# Designing a minibinder against a MYLIP-A-like ubiquitin ligase

The target was the E3 ubiquitin-protein ligase MYLIP-A-like from Clupeocephala, possibly a single domain of it.

Target sequence: MLCHITRPDSVVMEVDVDQKANGEDCLHKVCRKLGIIEVDYFGLQFCGSKGESLWLNLRNRISQQMDNLAPCRLKLRVKFFVEPHLTLQEQTRGKFDLPYANSVW

Starting binder sequence: MSREERLERIRREMVRRVRRLLFGGAGLVVVEELDEIMEQVMDQARGLPPEIRREIRREVRRLFREFRARRAAQ

Computed backbone of the complex, before any changes:
């Protein structure tokens, strides 16, 4: 399955992936070709049927997330992520400790 | 670890990850993406106290100024 990947600098690159490939298989192949070591900083986006930008789910098959696969068109974009266990306690605490959060109707 | 120390660790880790994104990769980040990156950072900082979020924003803006300066020199 041929994928056209648009980089953040608008350069288009191609990768071939298995028809049963997950999103992460494609992302890892792209990052390997580009010399990106910190894979966790990036994701792949596709255009939904209504023109919206959607993040490709990395754990699911690409073919089950997209309507158009000939070719599979994806964008390599920055997806900023902080590990959930670092922020989880504060998210819960903020729900109970911040008076303004409780006053949001 | 005290709550104050924990919040400072979270702040430092978030800023460190932005620094590595801008300066530690294959040079794929472009100036046109910086606003979107800030939106994502501040979305991830949701739930943190306002003073910590303000500190994160200030530090990230400093990194963006450095990034713009390096790009202009190339």
């Amino acid at each position: 399955m041929l994928c056209h990947i648009t980089r953040p600098d608008s350069v288009v690159m191609e990768v071939d992936v298995d028809q049963k490939a997950n999103g992460e298989d494609c992302l890892h192949k792209v990052c390997r070709k580009l010399g990106i070591i910190e894979v966790d900083y990036f994701g792949l986006q596709f255009c939904g049927s209504k023109g919206e930008s959607l993040w490709l789910n990395l754990r699911n098959r690409i073919s089950q997330q997209m309507d158009n696969l000939a070719p599979c068109r994806l964008k390599l974009r920055v997806k900023f992520f902080v590990e959930p266990h670092l922020t989880l306690q504060e998210q819960t605490r903020g729900k109970f400790d911040l008076p303004y959060a409780n006053s949001v109707w | 670890m005290s709550r104050e120390e924990r919040l400072e660790r979270i702040r430092r880790e978030m800023v460190r990850r932005v620094r590595r994104l801008l300066f530690g990769g294959a040079g794929l980040v472009v100036v046109e993406e910086l606003d979107e990156i800030m939106e994502q950072v501040m979305d991830q900082a949701r739930g943190l106290p306002p003073e910590i979020r303000r500190e994160i924003r200030r530090e990230v803006r400093r990194l963006f100024r450095e990034f713009r300066a390096r790009r202009a020199a190339q």

Every structure and effect described here came from a structure prediction model, and no binding was measured.

## Helix 1 and the target's aromatic surface

Step 1 made R17I in the binder's first helix, where the arginine lay against target Y41 and F80 and hydrogen-bonded to the F81 backbone. Computed binding went up sharply, and the variant became the parent sequence. Isoleucine gave up the hydrogen bond but kept both aromatic contacts, while binder L21 gained target F42. A compact hydrocarbon probably suited these rings better than a long, charged side chain.

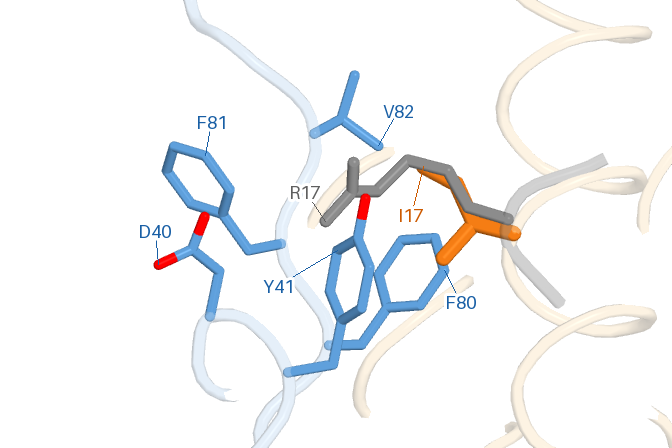
R17I near target Y41, F80 and F81, with the old side chain gray, the new one orange and target residues blue. Dashes in these pictures mark polar contacts in a single prediction; a bond that most other predictions lack is treated as absent in the text.

Step 2 combined R3H, R6N and M14V. Both arginines formed salt bridges with target E90, and M14 touched target F80 and V82. The calculation disfavored the set. V14 kept the methionine's partners, but H3 had no lasting contact and N6 bonded to the target's H85 backbone instead. Losing both salt bridges may have contributed.

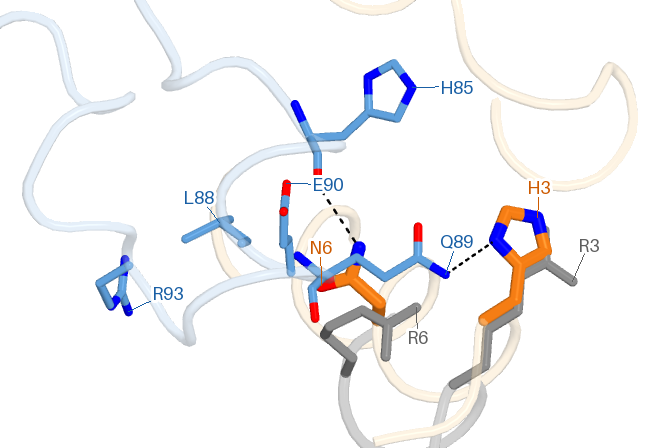
R3H and R6N near target H85, Q89, E90 and R93.

Step 3 introduced R6E, I17A and Q44K. Besides the E90 bridge of R6 and the aromatic contacts of I17, this altered a helix 2 glutamine that touched target F80 and bonded to the V82 backbone. The mutations were predicted to weaken binding greatly. The binder shifted, and although K44 paired with target E83, A17 lost Y41 and E6 only grazed L88. Reduced hydrophobic contact and an acid near target E90 were both plausible costs.

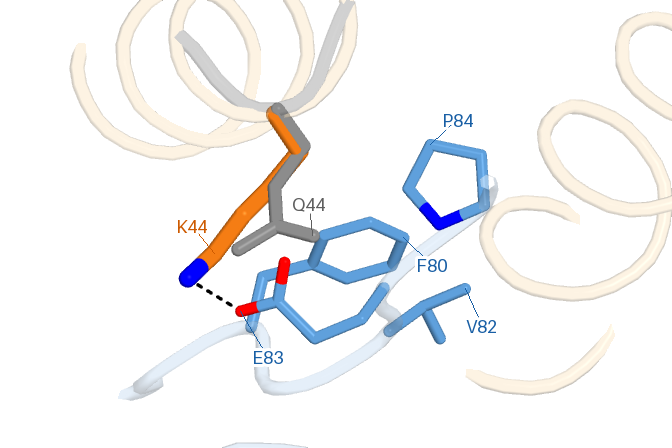
Q44K near target F80, V82 and E83, with the old binder overlaid on the new pose.

Step 4 tried I17W, L21R and A26Q. I17 and L21 together covered target Y41, F42, V78 and F80, while loop residue A26 skimmed target L34 to I36. Computed binding fell steeply. The model could not place the binder reliably, leaving no contacts to interpret, though added bulk and charge could have disrupted the hydrophobic patch.

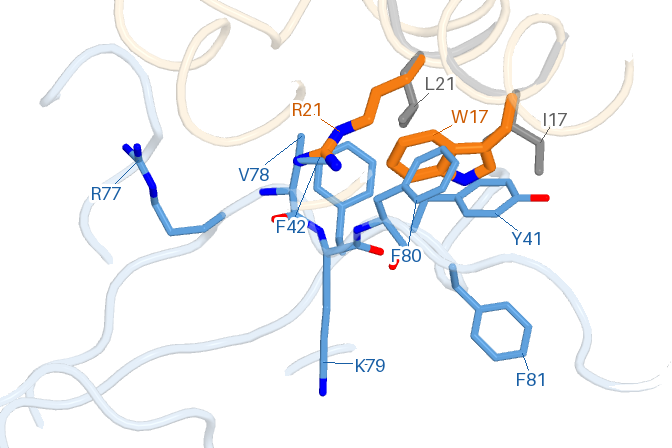
I17W and L21R near target Y41, F42, V78 and F80, with the variant overlaid on the earlier pose.

## The connecting loop and the flanking helices

Step 5 brought in E13R, G25T and V29I. E13 rested against target L86; in the binder's loop, G25 had no stable partner and V29 just brushed target V78. The calculation favored this variant, which became the parent sequence. R13 formed a salt bridge with target E83 and a hydrogen bond with Y41, while T25, I29 and the unchanged L28 all reached target F42. Better charge pairing and fuller loop packing may both have helped.

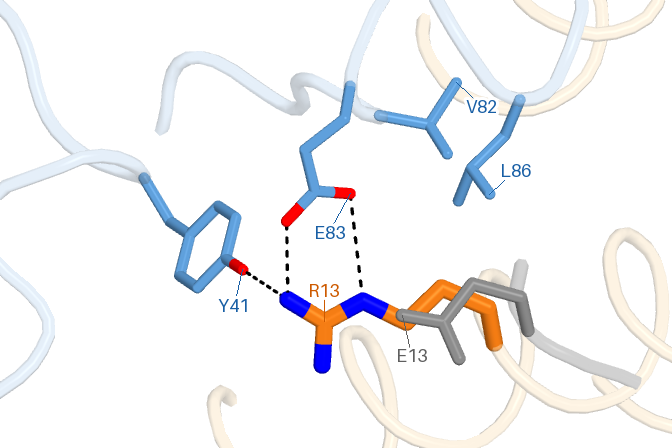
E13R near target Y41, E83 and L86.

Step 6 tested Q44H alone, replacing the glutamine that touched target F80 and V82 and bonded to the V82 backbone. It was predicted to weaken binding. Histidine bonded to the F80 backbone instead, and the binder moved, separating R3 and L7 from target E90. The ring apparently fitted less well in this setting.

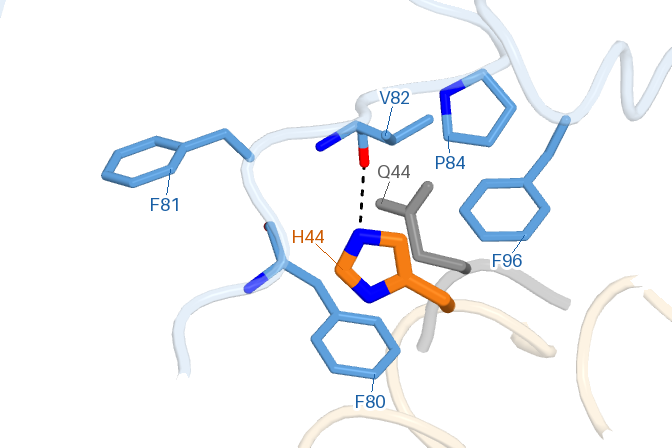
Q44H near target F80, F81 and V82.

Step 7 made I17F, at the position resting on target Y41 and F80. The calculation strongly disfavored it. Phenylalanine touched the same rings, but the binder shifted and both salt bridges to target E90 disappeared. Hydrophobicity was evidently not enough, and the larger, flat side chain may have changed how the helix sat.

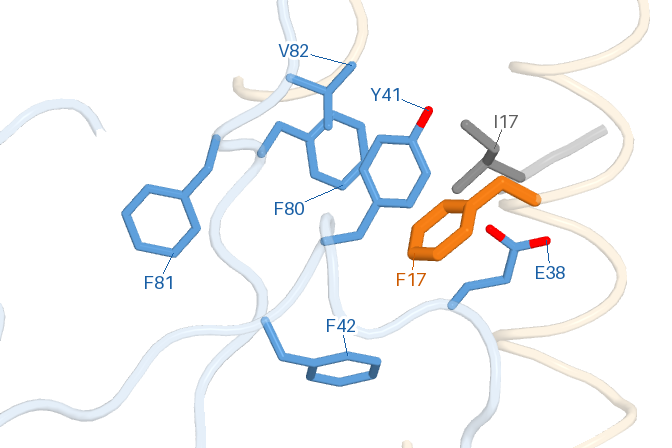
I17F near target Y41 and F80.

Step 8 paired I29A with V30L in the loop, where I29 contacted target F42 and V30 contacted target P8 and D9. Computed binding went down a long way. A29 held no partner, L30 moved to target R7, L34 and I36, and the displaced binder lost its E90 bridges. Shrinking one residue and enlarging its neighbor probably spoiled the loop's fit.

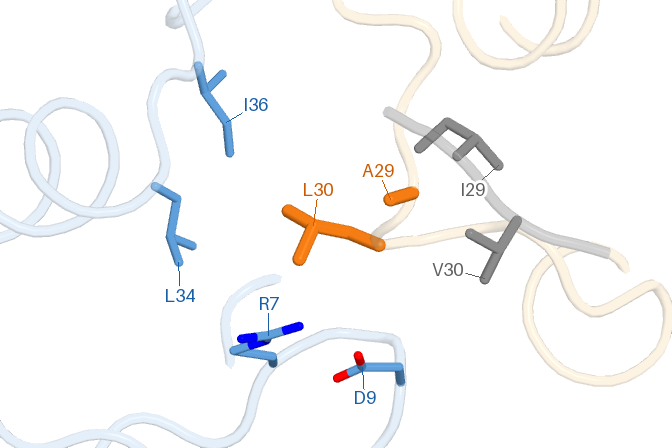
V30L and I29A with target R7, D9, L34 and I36, and the old binder overlaid on the new pose.

Step 9 made V41L in helix 2, where valine touched target F80. Computed binding was essentially unchanged, so the parent sequence stayed. Leucine kept F80, and a shift brought binder R13 and I17 against target V82 while breaking the R3 bridge to E90. Gains and losses may have balanced, so losing that bridge was not always costly.

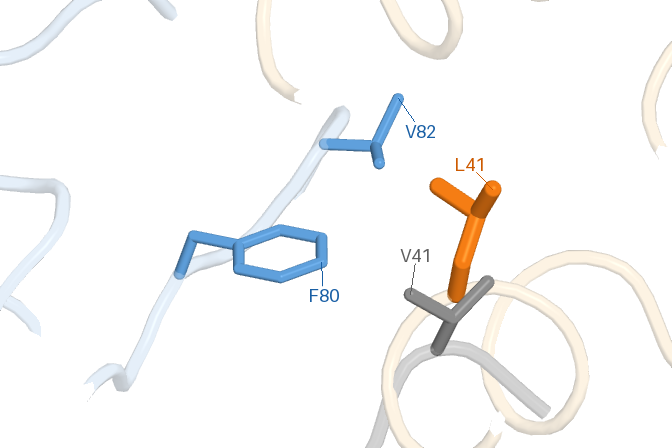
V41L near target F80 and V82.

Step 10 introduced G47H and P49H, replacing two residues after helix 2 that only grazed target E90. The calculation was indifferent, and neither was kept. H47 hydrogen-bonded to target Q91, while H49 found no lasting partner. A polar bond at this edge may have been worth little more than the bonds to water it replaced.

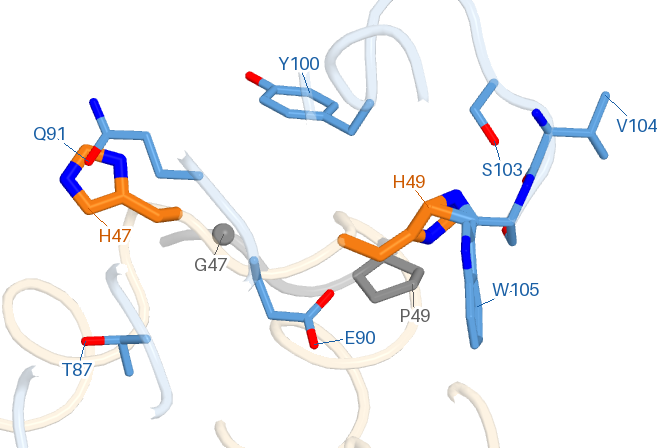
G47H and P49H near target T87, E90 and Q91.

## Around target Y41, V78 and F80

Step 11 made L21Y, replacing a leucine that met target Y41, F42 and V78. This was predicted to weaken binding substantially. Tyrosine traded F42 for F80 and bonded to the target's K79 backbone, while binder L28 lost target R7 and E33 lost its packing against R77. The site seemed too tight for the ring, despite the extra hydrogen bond.

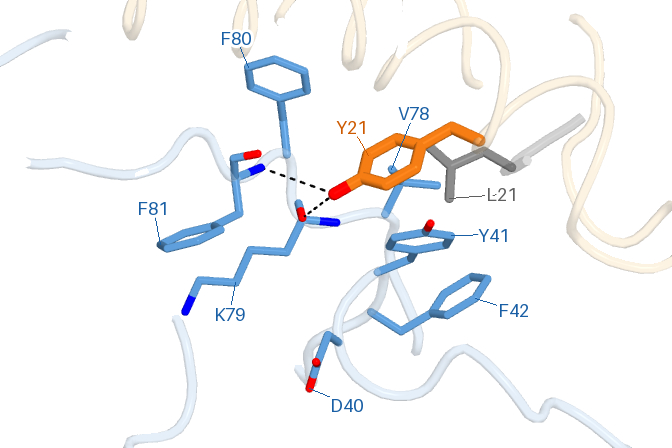
L21Y near target Y41, F42, V78, K79 and F80.

Step 12 combined R13E and I17E. R13 bonded to target E83 and Y41, and I17 lay against Y41 and F80. Computed binding dropped markedly. E13 returned to target L86 without a salt bridge, and E17 hydrogen-bonded to Y41 while still touching F80. An earlier parent sequence had tolerated E13, so a carboxylate against the aromatic patch was the likelier main cost.

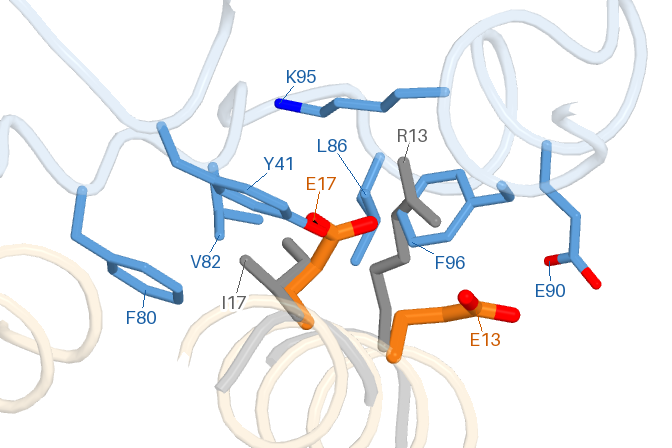
R13E and I17E with target Y41, F80 and L86, and the old binder overlaid on the new pose.

Step 13 tried G24Y, E36D and I37L. G24 sat at the fringe of target E38, E36 formed a salt bridge with target R77, and I37 touched target V78. The set was heavily disfavored by the calculation. The binder docked differently, with D36 unpaired, L37 on target F80 and Y24 still scarcely engaged. The shorter acid may have failed to reach R77, but the rearrangement obscured individual effects.

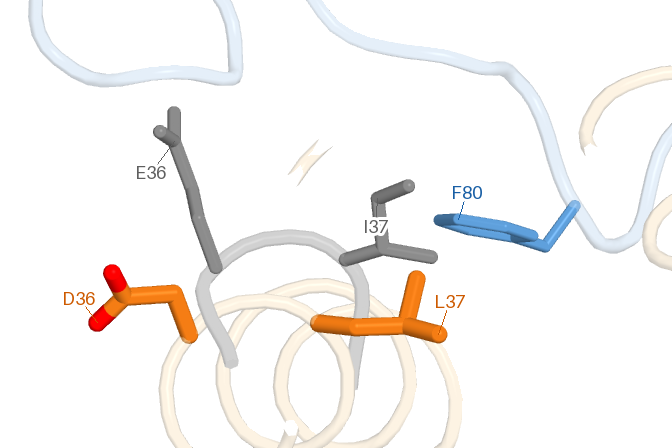
I37L and E36D with target F80, and the old binder overlaid on the new pose.

Step 14 made I10G, M14V and I17V along one face of helix 1. I10 touched target L86, M14 touched F80 and V82, and I17 touched Y41 and F80. A large loss of binding was predicted. V17 kept its partners, but G10 and V14 had none, and the binder shifted. Smaller side chains probably left gaps, and glycine may also have destabilized the helix.

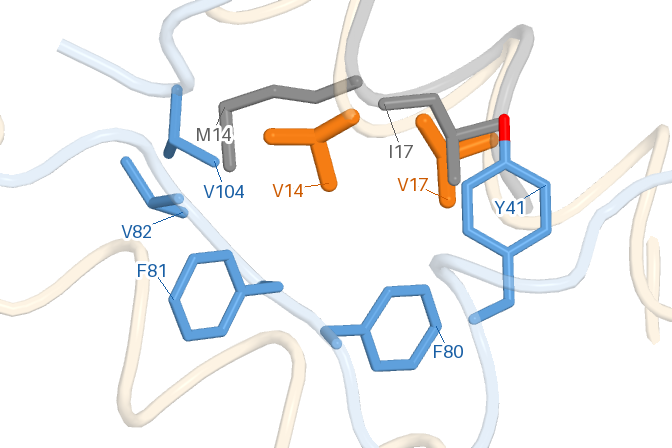
I17V and M14V near target Y41, F80 and V82.

## The rim of the interface and its links to the center

Step 15 made L48F, just beyond helix 2, where leucine leaned on target E90. Computed binding hardly moved, and the mutation was not carried forward. Phenylalanine kept E90 and added target T87, suggesting that this edge had room for a ring but offered little reward for it.

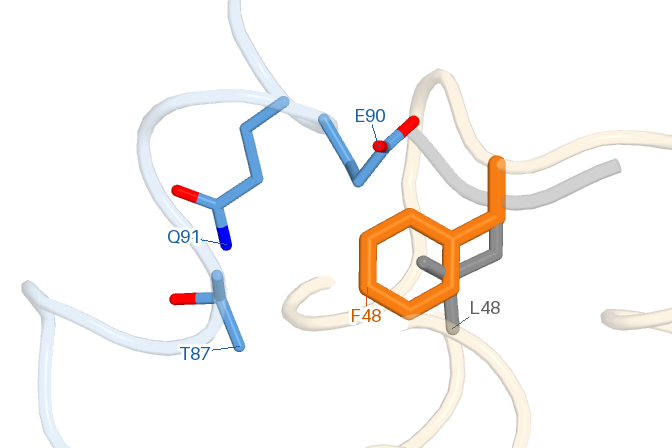
L48F near target T87, E90 and Q91.

Step 16 combined I17W, I29M and E33V. I17 met target Y41 and F80, I29 met F42, and E33 touched P8 and formed a salt bridge with R77. Computed binding went down. In a shifted pose, W17 spread onto target V78 and K79, M29 left F42 for R7, P8 and L34, and V33 kept only P8. Tryptophan could therefore be accommodated, but the new contacts apparently did not repay those lost.

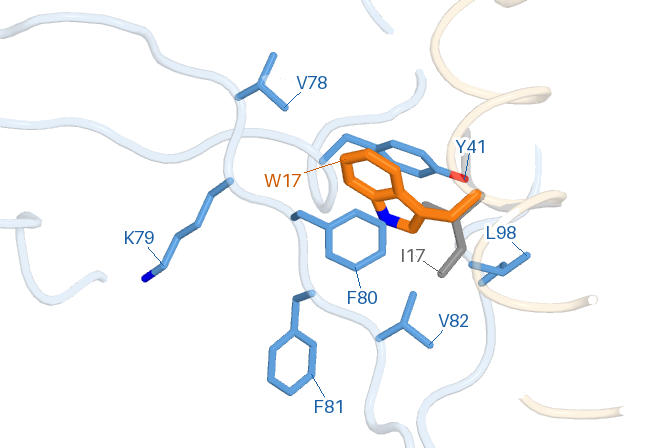
I17W near target Y41, V78, K79 and F80, with the old binder overlaid on the new pose.

Step 17 introduced T25Y and E33Y, replacing the threonine on target F42 and the glutamate paired with target R77. The calculation strongly disfavored the pair. Y25 added target I36 and Y33 bonded to the V78 backbone, but the R77 bridge from position 33 was gone. The binder also shifted, parting M14 from target V82, perhaps to make room for the rings.

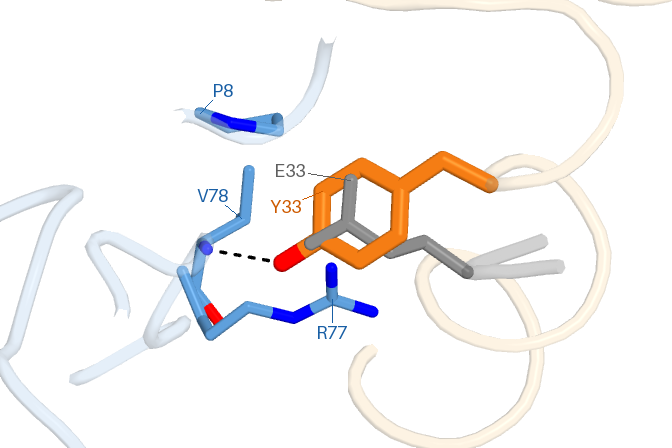
E33Y near target P8, R77 and V78.

Step 18 paired L21I with Q44H. L21 touched target Y41, F42 and V78, while Q44 touched F80 and V82 and bonded to the V82 backbone. Together they were predicted to strengthen binding, and both were kept. I21 retained Y41 and V78, H44 rested on F80 and V82 without the hydrogen bond, and binder I17 gained V82. Since Q44H alone had been disfavored in the same parent sequence, L21I made the difference, either by itself or by helping the histidine fit.

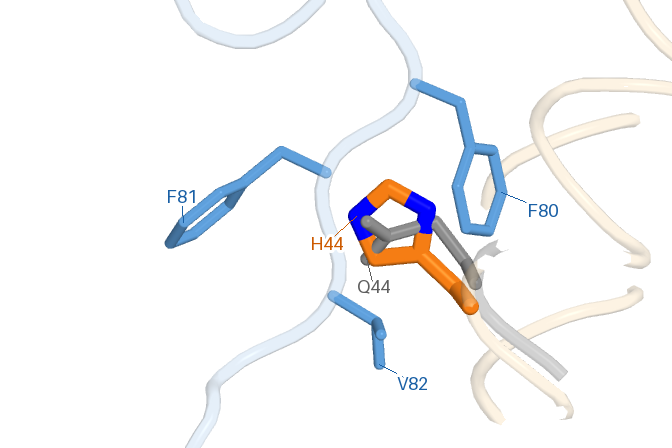
Q44H near target F80, F81 and V82.

## What the target wanted from a binder

The best design carried E13R, R17I, L21I, G25T, V29I and Q44H. Its interface was modelled with confidence, and its predicted binding was much stronger than that of the starting design.

Final binder sequence: MSREERLERIRRRMVRIVRRILFGTAGLIVVEELDEIMEQVMDHARGLPPEIRREIRREVRRLFREFRARRAAQ

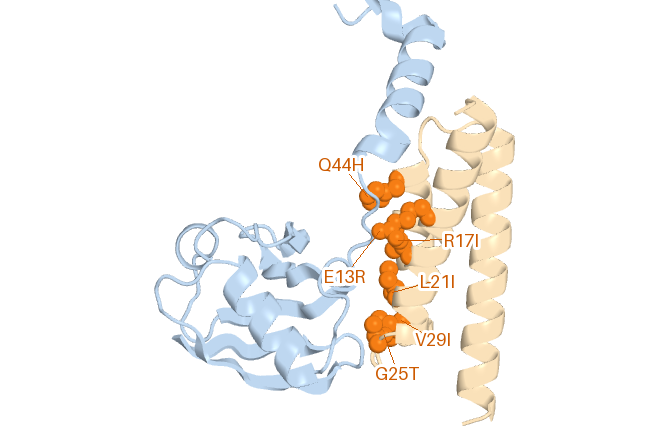
The final complex, with the target pale blue, the binder pale orange and side chains that differ from the start as orange spheres.

The predictions favored a closely fitted hydrophobic center over target Y41, V78, F80 and V82. Isoleucine at binder position 17 had the clearest support, and it was surrounded by M14, V18, I21, I37 and V41, with I10 extending the patch to target L86. Histidine at 44 was favored only alongside I21. In the loop, the preferred arrangement put medium-sized T25, L28 and I29 on target F42, with V30 against P8 and D9.

Around this center, the favored designs matched charges: binder R3 and R6 with target E90, R13 with E83, and E36 with R77. These residues were changed only in combinations, so their individual worth remained uncertain.

The calculations argued against aromatic or charged side chains at 17 and 21, against trimming the hydrophobic face of helix 1, and against variants that pulled position 29 off target F42. Extra contacts from positions 47 and 48 brought no predicted gain.